# Mutations in a minibinder against a Williamsia BetI-type repressor protein

The target was the BetI-type transcriptional repressor C-terminal domain-containing protein from Williamsia.

Target sequence: MEHDLDEARGVAASDLIGTVRRIAESAPTRVVCRYNYRSLNYRELDAAIELMVPVTRSQQMDDRAAVVAAVFAGMPALSTERDPATVASVVDGTFARIMQDLAELEIAAAATPVRTMRTSEIDLRGIASRLAGA

Starting binder sequence: PNIPKIKQIEKDYAKALKNARKEYERLLKKTSDPKEHDELELQFIAKLVSITVYYMKLIREAEAES

Here is the predicted structure of the unmutated complex.
């Protein structure tokens, strides 16, 4: 049971680098991380991941660690931060932003000509009203 | 490119990574608190980045030498 949940998270985690790459292709200048009035965009994060993956893998670390390392590499000021809670907050915020941007990307993909041909499918207010009345 | 210097830099880089891992593993043994382990992992990753950025700069400089 936990393995099934871990596999779902593991697929997202193992696809994490690919997710960043897809977002970087779609929105390269979109900011993914902010720290102390500095920002890191997806193009920069993607490039930093390419640098850091071999390093973290040589240390038997996973793709999450590679992305964290890439944040540090692309945002050097974060490497001088002495408050672990601040570092954790920036890292957690970066992952949250990646997940949010993935969701937006997938919504946009679902709105392609194949999906948008179903114009009445998205009447969420109508659906909610019928379910409440049913 | 200064090839002998580049090879020495790569050797020093590998040693620095090894030493950073040893220190990280030593610190992990001093606590069993999972939150402290998470914090130590982030510190280790930051150290790996610092080491890598430093040595990559040195390699780029050695590659630029005639």
């Amino acid at each position: 049971m936990e393995h099934d949940l871990d596999e779902a998270r593991g697929v997202a985690a193992s696809d994490l680098i690919g997710t960043v790459r897809r977002i970087a292709e779609s929105a390269p200048t979109r900011v993914v991380c902010r720290y102390n009035y500095r920002s890191l965009n997806y193009r920069e994060l993607d490039a930093a991941i390419e640098l850091m993956v071999p390093v973290t893998r040589s240390q038997q670390m996973d793709d999450r660690a590679a992305v964290v390392a890439a944040v540090f590499a692309g945002m050097p000021a974060l490497s001088t931060e002495r408050d672990p809670a601040t570092v954790a907050s920036v890292v957690d915020g970066t992952f949250a932003r990646i997940m949010q941007d993935l969701a937006e990307l997938e919504i946009a993909a679902a709105a392609t000509p194949v999906r948008t041909m179903r114009t009445s499918e998205i009447d969420l207010r109508g659906i909610a009203s019928r379910l409440a009345g049913a | 490119p200064n090839i002998p210097k580049i090879k020495q830099i790569e050797k020093d880089y590998a040693k620095a990574l090894k030493n950073a891992r040893k220190e990280y593993e030593r610190l992990l043994k001093k606590t069993s608190d999972p939150k402290e382990h998470d914090e130590l992992e982030l510190q280790f990753i930051a150290k790996l980045v610092s080491i890598t950025v430093y040595y990559m700069k040195l390699i780029r400089e050695a590659e630029a030498e005639s």

All structures and changes in binding were predicted computationally, and none was confirmed by measurement.

Step 1. The grip of the L42→E variant on the target was predicted to loosen greatly. L42, on the binder's second helix, had lightly brushed target residues V68, F72, V87 and A88, and with glutamate there the binder could not be placed reliably. A charge was probably ill suited to this nonpolar patch, and the starting design was retained.

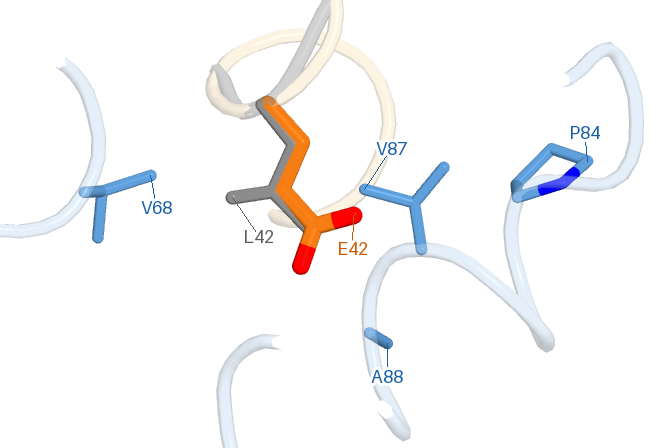
L42→E overlaid on the earlier pose, with the old side chain gray, the new one orange and target residues V68, P84, V87 and A88 blue. Here and below, any dashes link polar atoms that lie close in one sampled model; only those that persist from model to model count as bonds in the text.

Step 2. Swapping in I45→V and V49→I was predicted to leave a much weaker binder. On the second helix, I45 had rested against target M61, A65, V68, A69 and F72, and V49 against target M52, A69, F72 and A73. The variant gave no dependable complex and was dropped. Shortening one side chain while lengthening the other may have spoiled the fit, although neither mutation was tested alone.

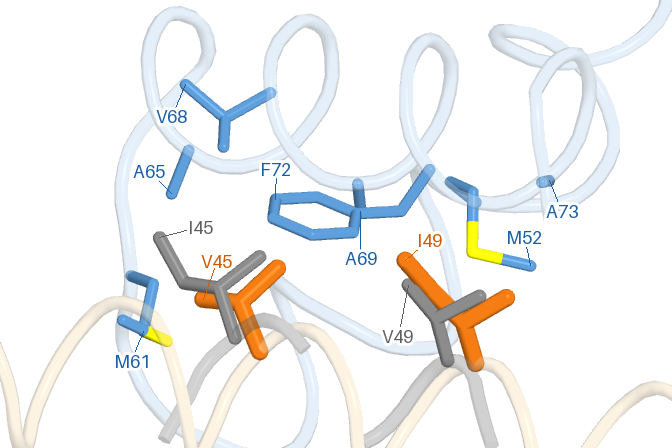
I45→V and V49→I with target residues M52, M61, A65, V68, A69, F72 and A73.

Step 3. Under R21→N, the modelled interface became weaker. R21, on the binder's first helix, had lain against target Q59 and formed a hydrogen bond to its backbone. Asparagine can also donate hydrogen bonds but was probably too short to reach, and the variant's position on the target was uncertain.

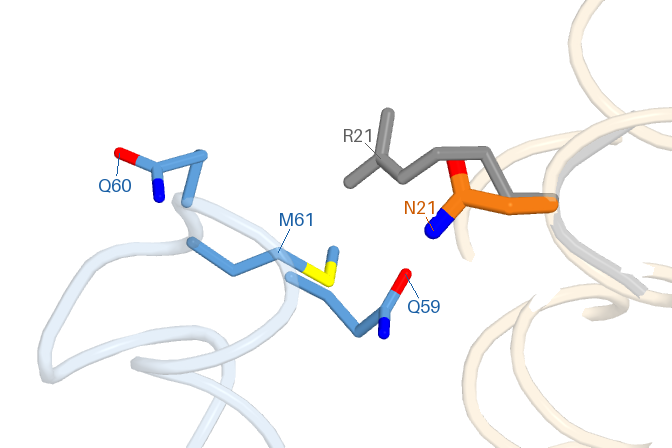
R21→N overlaid on the earlier pose, near target Q59, Q60 and M61.

Step 4. The predicted grip of the R21→S variant loosened. No well-defined binding mode replaced the one in which arginine met target Q59. Serine is shorter still than asparagine, again suggesting that polarity without reach was insufficient, and R21 stayed.

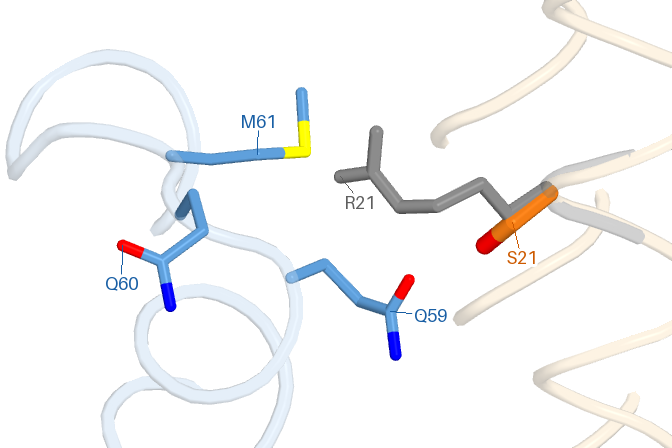
R21→S overlaid on the earlier pose, near target Q59, Q60 and M61.

Step 5. Swapping in I3→F was predicted to give a much stronger binder. Neither side chain at this first-helix position made lasting contact with the target. The binder shifted, however, and its M56 came to rest against target L51. The effect was presumably indirect, as local contacts did not explain it. This variant became the best design so far.

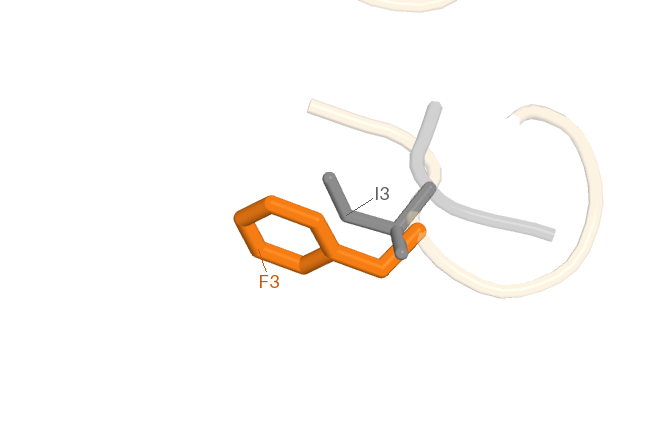
I3→F, with no target residue near enough to be drawn.

Step 6. Under R21→Y, the interface was computed to become far weaker. In the best design so far, binder R21 retained its contacts with target Q59 and also formed a hydrogen bond to target Q60. The tyrosine variant could not be positioned with confidence and was set aside. Its rigid ring probably could not reproduce the reach of arginine's flexible, charged side chain.

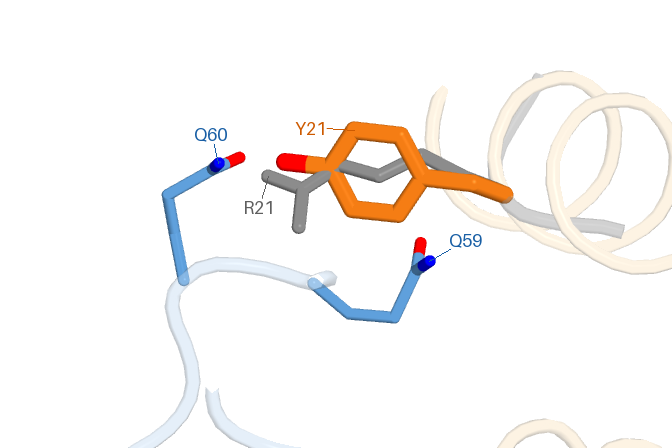
R21→Y overlaid on the earlier pose, beside target Q59 and Q60.

Step 7. The grip of the R21→L variant was predicted to loosen sharply. A leucine side chain cannot form the hydrogen bonds that arginine made to target Q59 and Q60, and no reliable complex emerged. Together, the replacements suggested that this position needed both length and well-placed hydrogen-bond donors, and R21 was kept.

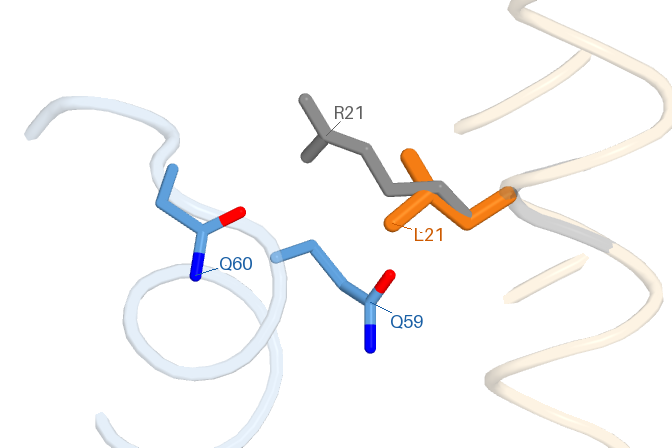
R21→L overlaid on the earlier pose, beside target Q59 and Q60.

Step 8. Swapping in I45→M made the predicted binding much stronger. Methionine met the same target residues as isoleucine (M61, A65, V68, A69 and F72), while binder L42 gained contact with target V91. The flexible, unbranched side chain may have conformed better to this hydrophobic surface. The mutation joined I3→F in the best design so far.

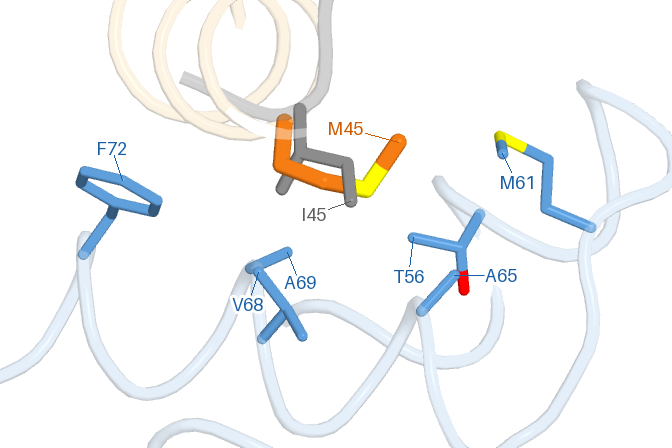
I45→M among target residues T56, M61, A65, V68, A69 and F72.

Step 9. Under V49→A, the modelled interface became neither appreciably stronger nor weaker. Valine had contacted target M52, A69, F72 and A73, whereas alanine met target V68 and A69 in a different binding arrangement. That rearrangement may have offset the loss of nonpolar bulk. The best design so far was unchanged.

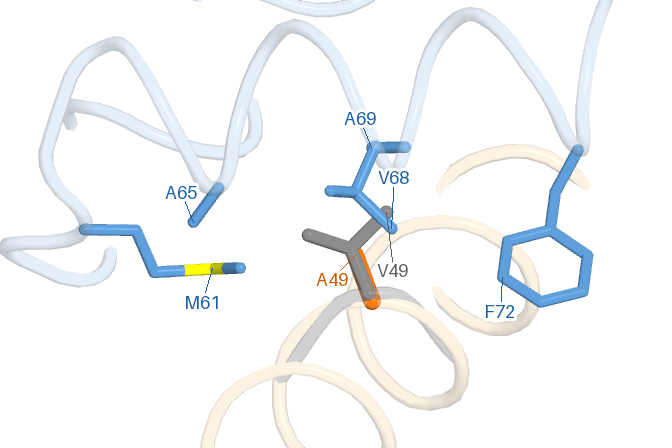
V49→A, with the old binder overlaid on the new pose, near target M61, A65, V68, A69 and F72.

Step 10. The grip of the variant carrying M45→W and L48→Q was predicted to loosen greatly. Binder M45 had occupied the hydrophobic patch around target A65 and A69, and binder L48 had leaned on target Q59. The variant had no trustworthy placement and was dropped. Tryptophan may have been too bulky, or glutamine too polar, but the two effects could not be separated.

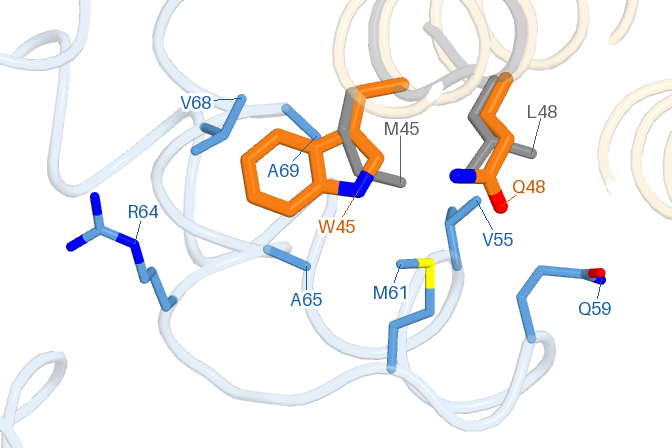
M45→W and L48→Q overlaid on the earlier pose, with target V55, Q59, M61, R64, A65, V68 and A69.

Step 11. Swapping in E41→H and A46→T was predicted to leave a far weaker binder. On the second helix, E41 had lain against target M61 and A46 against target F72, but the variant's binding mode was unresolved. Either the histidine ring or the branched, polar threonine could have disturbed these contacts. Neither mutation was kept.

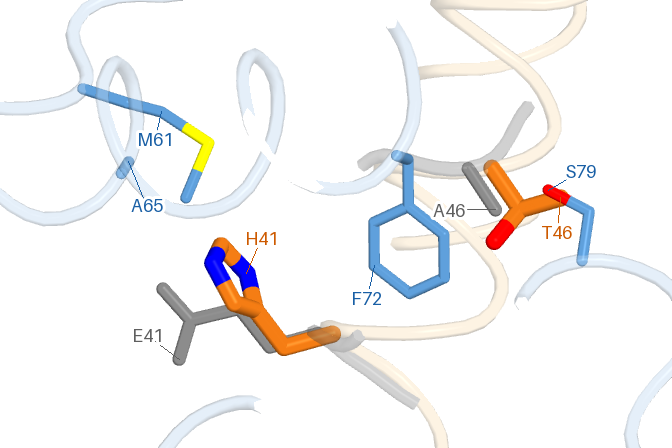
E41→H and A46→T overlaid on the earlier pose, with target M61, A65, F72 and S79.

Step 12. Under L17→H and L42→M, the computed interface became much weaker. L17, on the first helix, had grazed target V55, S58 and Q59, and binder L42 had sat against target V87, A88 and V91. The variant docked differently, with H17 only skimming target E81 and M42 making no persistent contact. Either leucine may have helped to orient the binder, and both were retained.

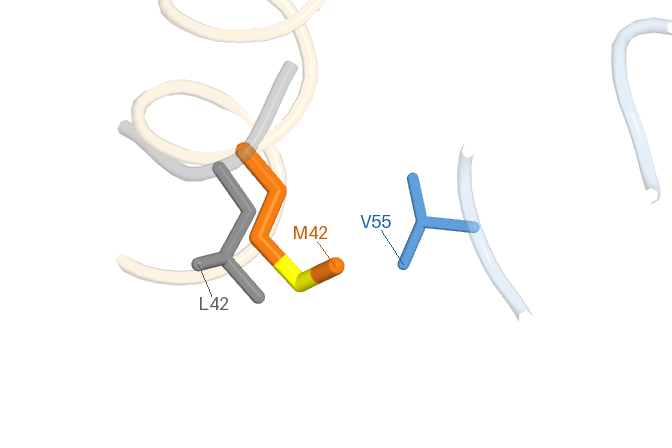
L42→M, with the old binder overlaid on the new pose, near target V55.

Step 13. The grip of the A46→K variant was predicted to loosen. Lysine kept alanine's contact with target F72 and also reached target S79, forming a hydrogen bond to its backbone. Binder R21 gained a hydrogen bond to target Q59, and binder T52 met target L51 and M52. However, binder E39 lost target P84, and binder L42 lost target V87 and A88. A side chain larger than alanine may have altered how the helix sat, at a cost the new contacts did not repay. A46 stayed.

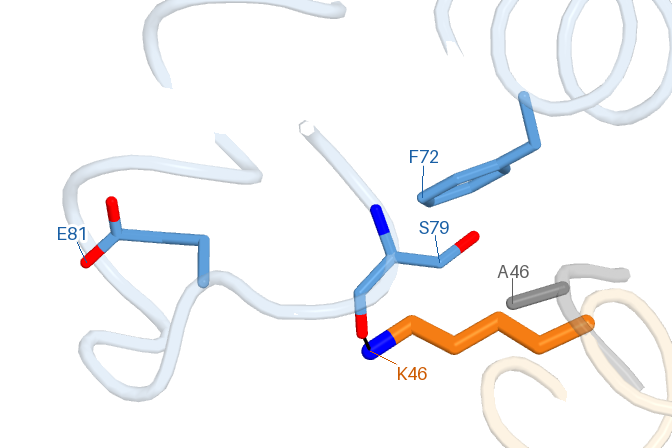
A46→K with target residues F72, S79 and E81.

Step 14. Swapping in L17→N and M56→W gave a binder predicted to be much weaker. L17 had lightly touched target V55, S58 and Q59, while M56, on the second helix, had contacted target L51. The variant could not be docked reliably and was discarded. Added polarity at position 17, added bulk at position 56, or both may have been responsible.

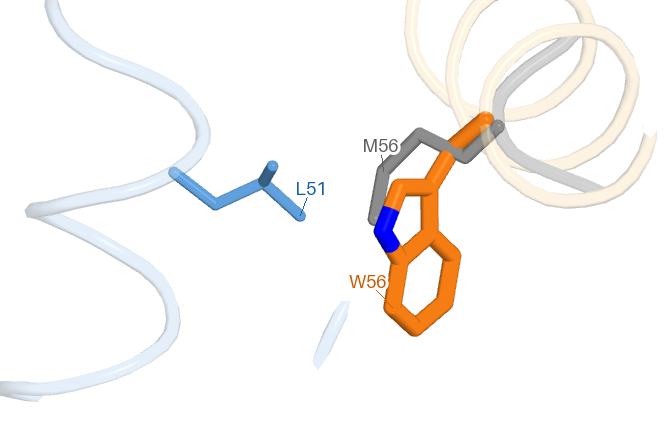
M56→W overlaid on the earlier pose, beside target L51.

Step 15. Under T52→I, the interface was predicted to become far weaker. T52, on the binder's second helix, had made only glancing contact with target L51, M52 and V55, whereas isoleucine pressed against target M52 and V55. Closer hydrophobic contact would ordinarily seem favorable, so the contacts did not explain the loss. Threonine was retained.

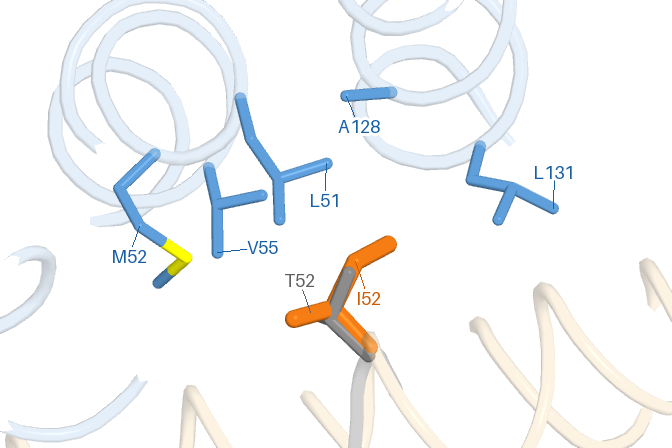
T52→I, with the old binder overlaid on the new pose, near target L51, M52, V55, A128 and L131.

Step 16. The predicted grip of the variant carrying K47→R and V49→A tightened. Neither lysine nor arginine at position 47, on the second helix, touched the target consistently. A49 kept valine's contacts with target M52, F72 and A73 but not A69. Binder T52 settled against target L51 and M52, and binder V53 against target A73, while binder L42 lost target V87, A88 and V91. Because V49→A alone had made little difference in step 9, R47 probably contributed indirectly, by itself or together with the smaller A49. Both mutations entered the best design so far.

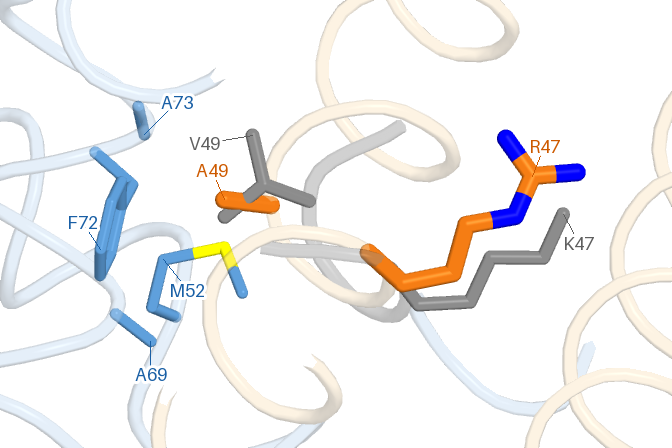
K47→R and V49→A with target residues M52, A69, F72 and A73.

Step 17. Swapping in L48→I was predicted to leave about as good a binder. Leucine had contacted target V55 and Q59, whereas isoleucine kept only V55. The position apparently tolerated another hydrophobic side chain of the same size, but the mutation was not carried forward.

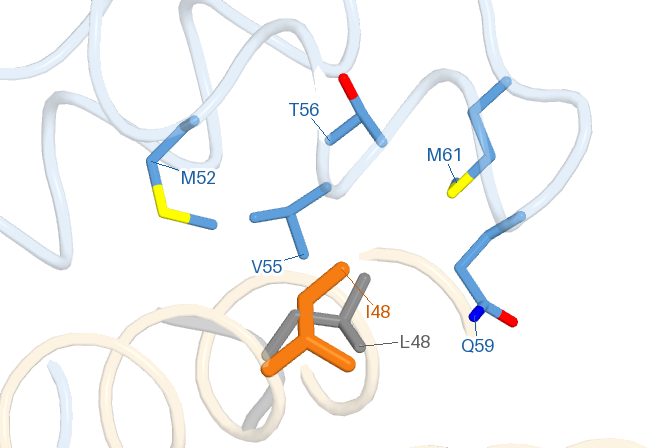
L48→I with target residues M52, V55, T56, Q59 and M61.

The best design overall was that of step 16, which carried I3→F, I45→M, K47→R and V49→A. It was predicted to bind far more strongly than the starting design, and its interface was modelled with confidence.

Final binder sequence: PNFPKIKQIEKDYAKALKNARKEYERLLKKTSDPKEHDELELQFMARLASITVYYMKLIREAEAES

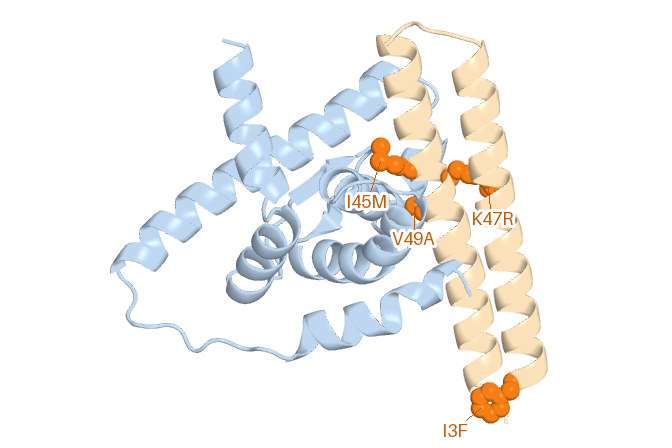
The whole final complex, with the target pale blue, the binder pale orange and the side chains that differ from the start as orange spheres.

The predictions favored a binder that laid its second helix along a largely hydrophobic surface of the target. At the center, they favored a flexible methionine at position 45, against target M61, A65, V68 and A69, and a small alanine at 46, against target F72. Alanine at binder position 49, facing target M52, F72 and A73, was favored when paired with R47, and position 48 accepted leucine or isoleucine against target V55. Binder E39, E41 and F44 extended the interface to target P84, M61 and Q59, while binder T52, V53 and M56 covered target L51, M52 and A73. On the first helix, arginine at 21, with its hydrogen bond to the backbone of target Q59, was preferred to every replacement tried. Phenylalanine at binder position 3 was favored without any lasting contact of its own.

The predictions disfavored replacing binder R21, or introducing glutamate at 42, lysine at 46 or isoleucine at 52. They also disfavored paired mutations that included valine or tryptophan at 45, threonine at 46, tryptophan at 56 or a polar residue at 17, although those effects were not isolated. Overall, they favored small or flexible nonpolar side chains at the center and a long hydrogen-bond donor at the edge, and added contacts alone did not ensure stronger predicted binding.